Nanobody variants against a mycobacterial DUF732 protein

The target is a DUF732 domain-containing protein from Mycobacterium: MRRVRHVHMRLGGAAVAAALYAVASAGTASAGYPGVPEWYSQAQEHLANTANFMQAAVNAIEANDINALRSACSAVHDEQTIGLQAHLPTPDPALTAALQSEINDFHTATHLCMSLGPNSTPEDLERADAFVHQAIEDLRLVNDILVADLS

The starting nanobody, numbered sequentially along its chain, is: ELQLVESGGGLVQAGGSLTVSCAASGRNFRSAAMAWSRQAPGKERELVAGIYSNGSTNYADTVKGRFTISRDNAKNTLYLQMNSLKPEDTAMYYCAAAVVGPLTELSFYTYWGQGTQVTVSG

Co-folded model of the target and the binder:
Amino acid sequence: MRRVRHVHMRLGGAAVAAALYAVASAGTASAGYPGVPEWYSQAQEHLANTANFMQAAVNAIEANDINALRSACSAVHDEQTIGLQAHLPTPDPALTAALQSEINDFHTATHLCMSLGPNSTPEDLERADAFVHQAIEDLRLVNDILVADLS
Amino acid sequence: ELQLVESGGGLVQAGGSLTVSCAASGRNFRSAAMAWSRQAPGKERELVAGIYSNGSTNYADTVKGRFTISRDNAKNTLYLQMNSLKPEDTAMYYCAAAVVGPLTELSFYTYWGQGTQVTVSG
Repeated sequence: MRRVRHVHMRLGGAAVAAALYAVASAGTASAGYPGVPEWYSQAQEHLANTANFMQAAVNAIEANDINALRSACSAVHDEQTIGLQAHLPTPDPALTAALQSEINDFHTATHLCMSLGPNSTPEDLERADAFVHQAIEDLRLVNDILVADLS
Repeated sequence: ELQLVESGGGLVQAGGSLTVSCAASGRNFRSAAMAWSRQAPGKERELVAGIYSNGSTNYADTVKGRFTISRDNAKNTLYLQMNSLKPEDTAMYYCAAAVVGPLTELSFYTYWGQGTQVTVSG
């Protein structure tokens, strides 16, 4: 199992974040967040394309196809930093913050991915992988907020 | 709110075919990523096939080439066409939906149906 270094999440920070999330999601008895459904209908394409191009990157790695990998990473970069970024802010400031965090992590991850080549070290690969994992964790928070906002 | 109801399960002979359906209701069907998962007795739930709102798909290796996922947004319905069925395909089949995230990560699916049983006999 490859050890991945996250940007960071302290154990104390995880417990505090979970407590704050639980209060927001459990205590609100929310009927959604005004404006977020309309926002999602306009922005959802970029979220879907990001995930599709992430799968293309995985497939390229399995095929040992560096050109396909760079192309997939470039597509993720554009969907995040141009496409999705253009839809911020959302009506929900918490959703905006979570989305901005995941956009920033994908921005870093895709630049590291696009710069991979024959001279890349194992450390280069691990650094790119760590940012991808952090971006996925950011997406989990986005998912939790968005599910509550769309309810 | 997105709600999911599966149907079409049943008993089928090995080598046979079956289509299961999932009726979706709610304002977010067209934007949701949808998936079929399955759980055999004594096993963990596994993703079988997923489909994004743009029609892009993913399949588990164990079903690739035999199963086809599709969606009809006008009818708010998700389908799984299962061909060349094997006894190993016997499971409860669940419809699932996610609003964000990759098709291959079970933890992103937050809306679930009740399941429909598929039993493949030799």

All structures and binding effects here are computed rather than measured, and may be mistaken.

Q: Is the N54H variant better, worse or the same as the starting nanobody for binding the target?

A: Worse, by prediction. N54 in CDR2 hydrogen-bonds to target N49. The bulkier histidine may not reproduce that bond, but the variant cannot be placed reliably. The start remains the baseline.

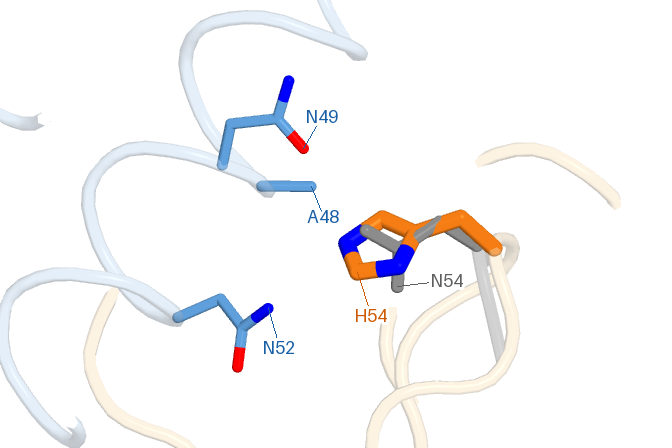
N54H is laid onto the baseline pose near target A48, N49 and N52, with the old side chain gray, the new one orange and target residues blue. Each close-up shows one of several predicted models, with close polar atoms joined by dashes; a bond that most other predictions lack is treated as absent in the text.

Q: What's the verdict on F108N?

A: Strongly unfavourable, with much weaker predicted binding. F108 in CDR3 lies against target I136, L139, R140 and N143, along one helix. No dependable structure emerges for the variant, but a small polar amide probably cannot cover this partly hydrophobic patch.

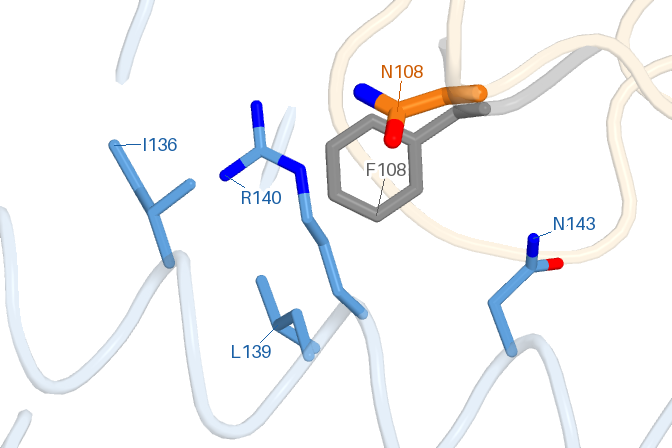
F108N is laid onto the baseline pose beside target I136, L139, R140 and N143.

Q: Is F108L worth making in the binder?

A: Probably not; binding is predicted to fall sharply. Leucine's placement is uncertain too. Since it is hydrophobic, the result suggests that this patch also needs the reach and flat shape of the phenylalanine ring.

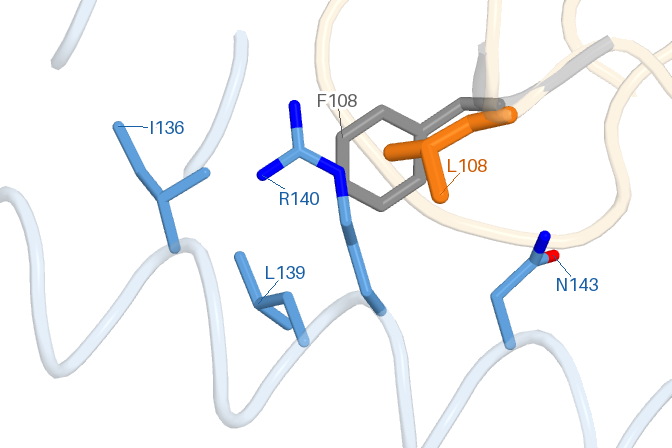
F108L is overlaid on the baseline pose with target I136, L139, R140 and N143.

Q: Is Y52V better, worse or the same as the baseline?

A: Far better in the prediction, and it becomes the baseline. Y52 in CDR2 rests on target A51 and N52; valine keeps both and adds Q55. The nanobody shifts, and its S53 and N54 gain backbone hydrogen bonds with target N52, which also bonds to the S53 side chain. Binder V99 gives up a backbone hydrogen bond to target Y40 and contact with L146. The smaller residue plausibly lets CDR2 settle closer to the helix.

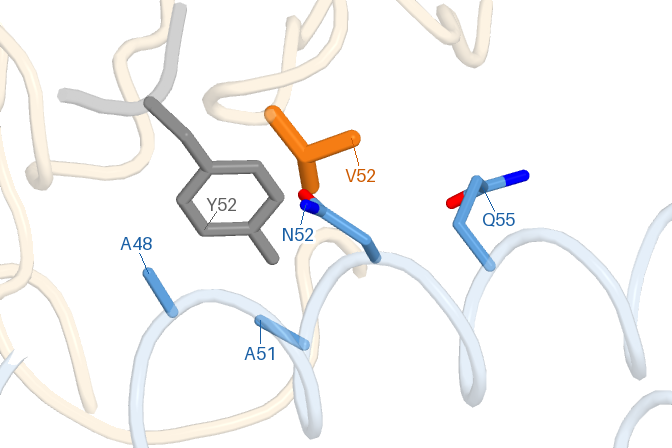
Y52V is shown with target A48, A51, N52 and Q55.

Q: What's the verdict on S53R?

A: Unfavourable, with a large predicted loss of binding. Arginine forms a salt bridge with target E45 but forfeits serine's hydrogen bonds to N52. The pose moves, and binder V52 leaves target Q55. Neither the salt bridge nor added packing by binder V99 and V100 appears to compensate.

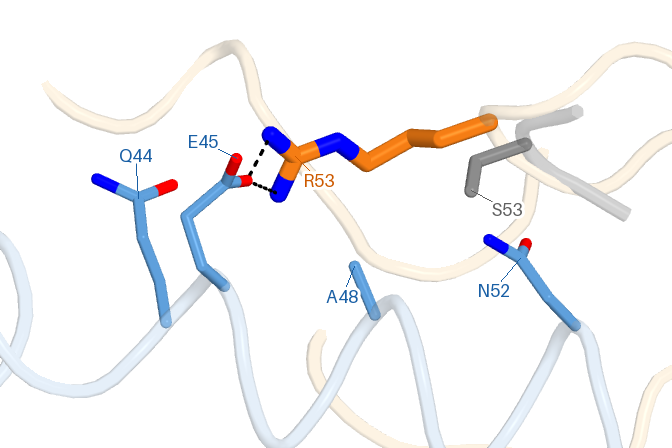
S53R is shown with target Q44, E45, A48 and N52.

Q: Would Y111H be worth it?

A: Probably not; weaker binding is expected. Y111 in CDR3 only grazes target V147, and histidine makes no lasting contact. Elsewhere, binder S31 stops packing against target Q44, while binder V100 meets target L47. These small changes do not clearly explain the loss.

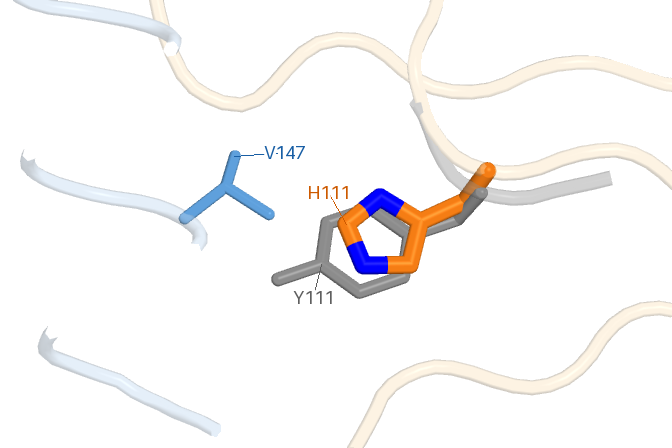
Y111H is shown near target V147.

Q: Does V100K leave binding better, worse or the same?

A: Much worse, as modelled. V100 in CDR3 sits against target L139 and N143 in the baseline. The variant has no trustworthy pose, but a long, charged lysine is likely hard to accommodate where a compact nonpolar group fits.

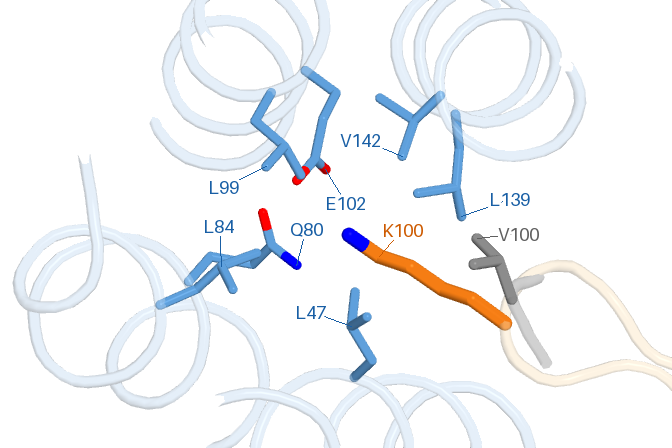
V100K is laid onto the baseline pose among target residues including L47, L139 and V142.

Q: What's the verdict on F108E?

A: Very unfavourable: predicted binding drops steeply. Glutamate touches target I136 and makes a backbone hydrogen bond with N143, but the ring's packing against L139, R140 and N143 is gone. The nanobody moves, gaining some contacts elsewhere while its L103 parts from target Q55. Even with target R140 nearby, a negative charge seems a poor substitute for the ring.

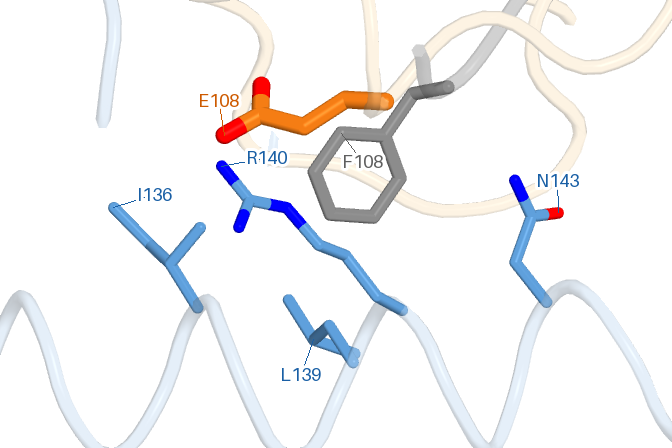
F108E is shown with target I136, L139, R140 and N143.

Q: Is S31Y a worthwhile mutation?

A: Probably, yes. A gain in binding is predicted, and it joins Y52V in the baseline. S31 in CDR1 touches and hydrogen-bonds to target Q44, whereas tyrosine spreads across Q44, E45 and A48. Binder N28 now supplies a hydrogen bond to target Q44, so the loop apparently covers more helix while keeping a polar partner for that glutamine.

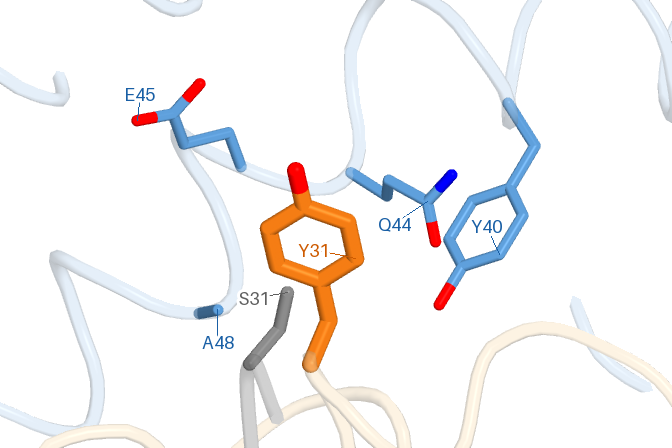
S31Y is shown with target Y40, Q44, E45 and A48.

Q: Is F108G better, worse or the same as this baseline?

A: Predicted to be far worse. Glycine has no side chain and holds no stable contact with the patch around target I136 and L139. In the altered pose, binder L103 loses target Q55, and new hydrogen bonds from binder N58 and V100 seem unable to replace the missing ring.

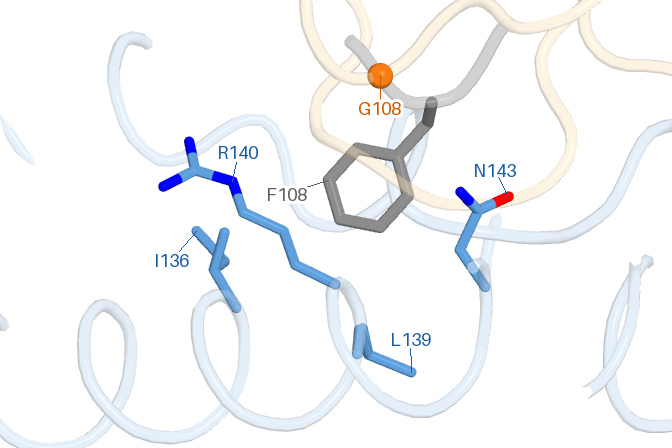
F108G is shown with target I136, L139, R140 and N143.

Q: What's the verdict on F108Y?

A: Unfavourable, with weaker computed binding. Tyrosine stays against target I136 and R140 but loses L139 and N143. The penalty is milder than for the other replacements here, suggesting that the ring helps but the added hydroxyl disturbs its seating.

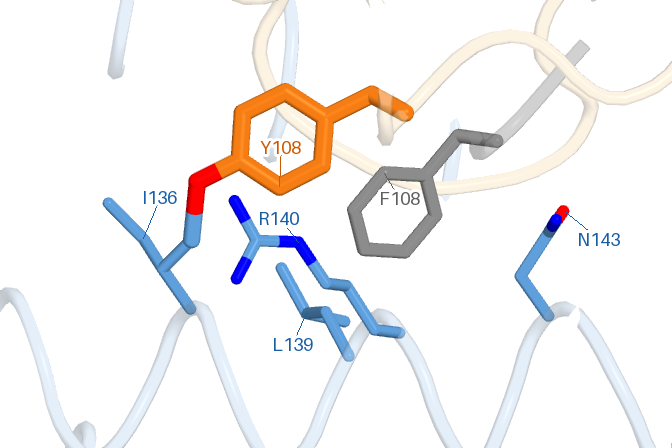
F108Y is shown with target I136, L139, R140 and N143.

Q: Is S53L worth adopting?

A: Probably not; binding is expected to fall. Leucine touches target A48 in place of serine's hydrogen bonds to N52. As the pose shifts, binder F29 and R30 find new contacts, but N28 and Y31 lose target Q44, and Y31 also loses target E45. As with arginine, losing the bonds to N52 is a likely cause.

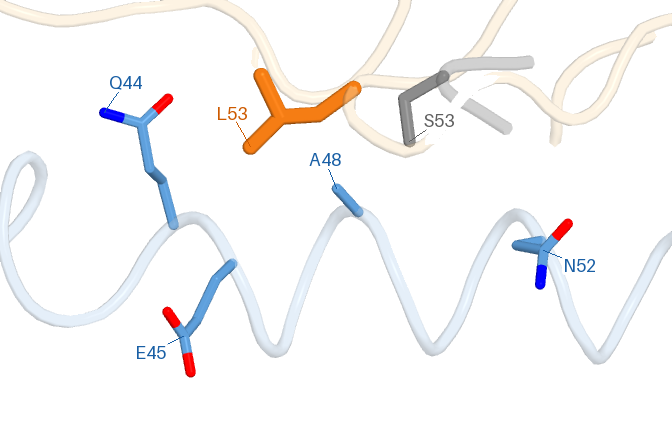
S53L is shown with target Q44, E45, A48 and N52.

Q: Does V52W come out better, worse or the same?

A: Much worse, by prediction. Tryptophan contacts target A51, N52 and Q55, just as valine does, but the nanobody is displaced. Its S53 and N54 lose their backbone hydrogen bonds with target N52, and its V100 leaves target L139. Together with the original tyrosine, this suggests that bulk here holds CDR2 out of position.

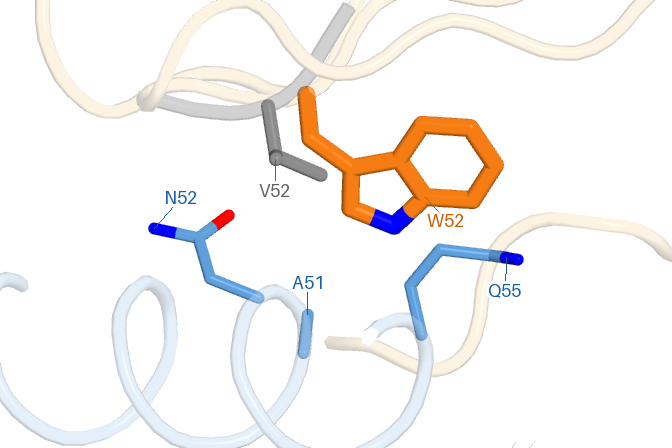
V52W is shown with target A51, N52 and Q55.

Q: What's the verdict on L103D?

A: Unfavourable, with far weaker modelled binding. L103 in CDR3 leans on target Q55, which aspartate scarcely reaches. The pose changes and binder V100 loses target L139, so leucine's nonpolar bulk may help position the loop.

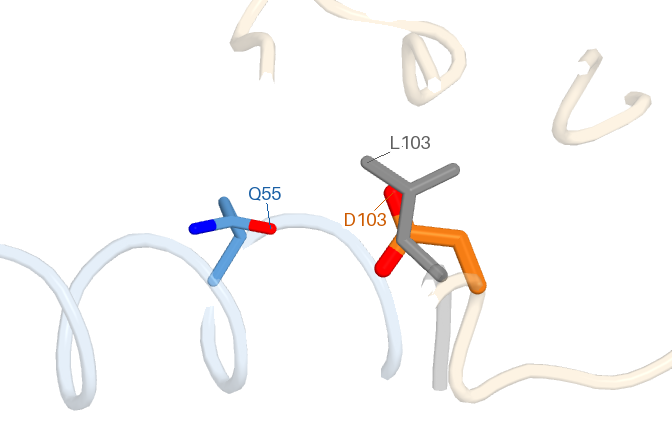
L103D is shown beside target Q55.

Q: Would T110R be worth making?

A: Probably, yes. Binding is predicted to improve, and the mutation is kept. T110 in CDR3 contacts target V147; arginine preserves that contact and adds a salt bridge with D144. The pose adjusts, bringing binder V100 against target V142 and giving binder F108 a backbone hydrogen bond with target N143. Arginine's long chain seems to suit a site with neighbouring nonpolar and acidic residues.

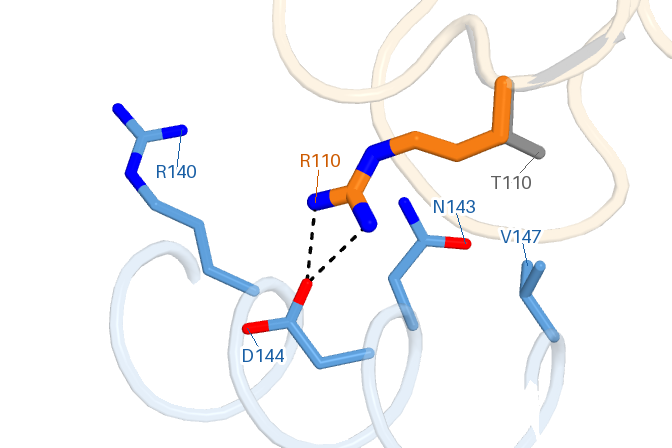
T110R is shown with target R140, N143, D144 and V147.

The best design overall, predicted to bind far better than the start, is S31Y+Y52V+T110R: ELQLVESGGGLVQAGGSLTVSCAASGRNFRYAAMAWSRQAPGKERELVAGIVSNGSTNYADTVKGRFTISRDNAKNTLYLQMNSLKPEDTAMYYCAAAVVGPLTELSFYRYWGQGTQVTVSG

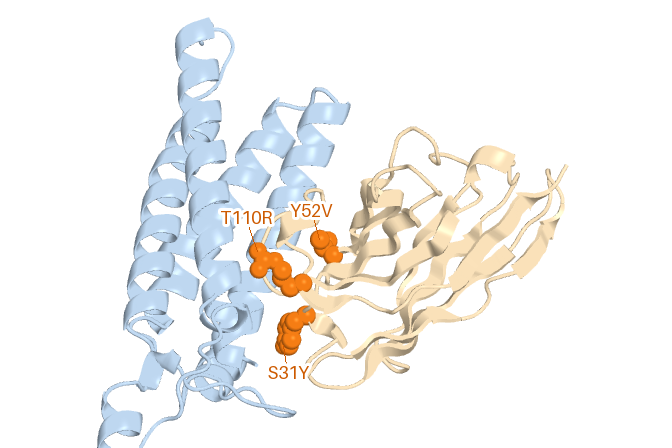
The final complex is shown with the target pale blue, the binder pale orange and the side chains that differ from the start as orange spheres.

The predictions favour a binder whose CDR3 covers the target helix from I136 to V147. That means phenylalanine at binder position 108, compact nonpolar valine at 100, and arginine at 110 to reach target D144. Binder E105 and S107 also engage target R140, though no variant tests them. Along the target stretch from Q44 to Q55, the favoured binder residues are a broad tyrosine at 31, a small valine at 52, hydrogen-bonding serine and asparagine at 53 and 54, and nonpolar leucine at 103.

The predictions argue against replacing binder F108, even with leucine or tyrosine, and against bulky residues at 52 or 53, lysine at 100, aspartate at 103, and histidine at 54 or 111. A new salt bridge appears useful when it adds to existing packing, as at 110, but not when it displaces hydrogen bonds, as at 53.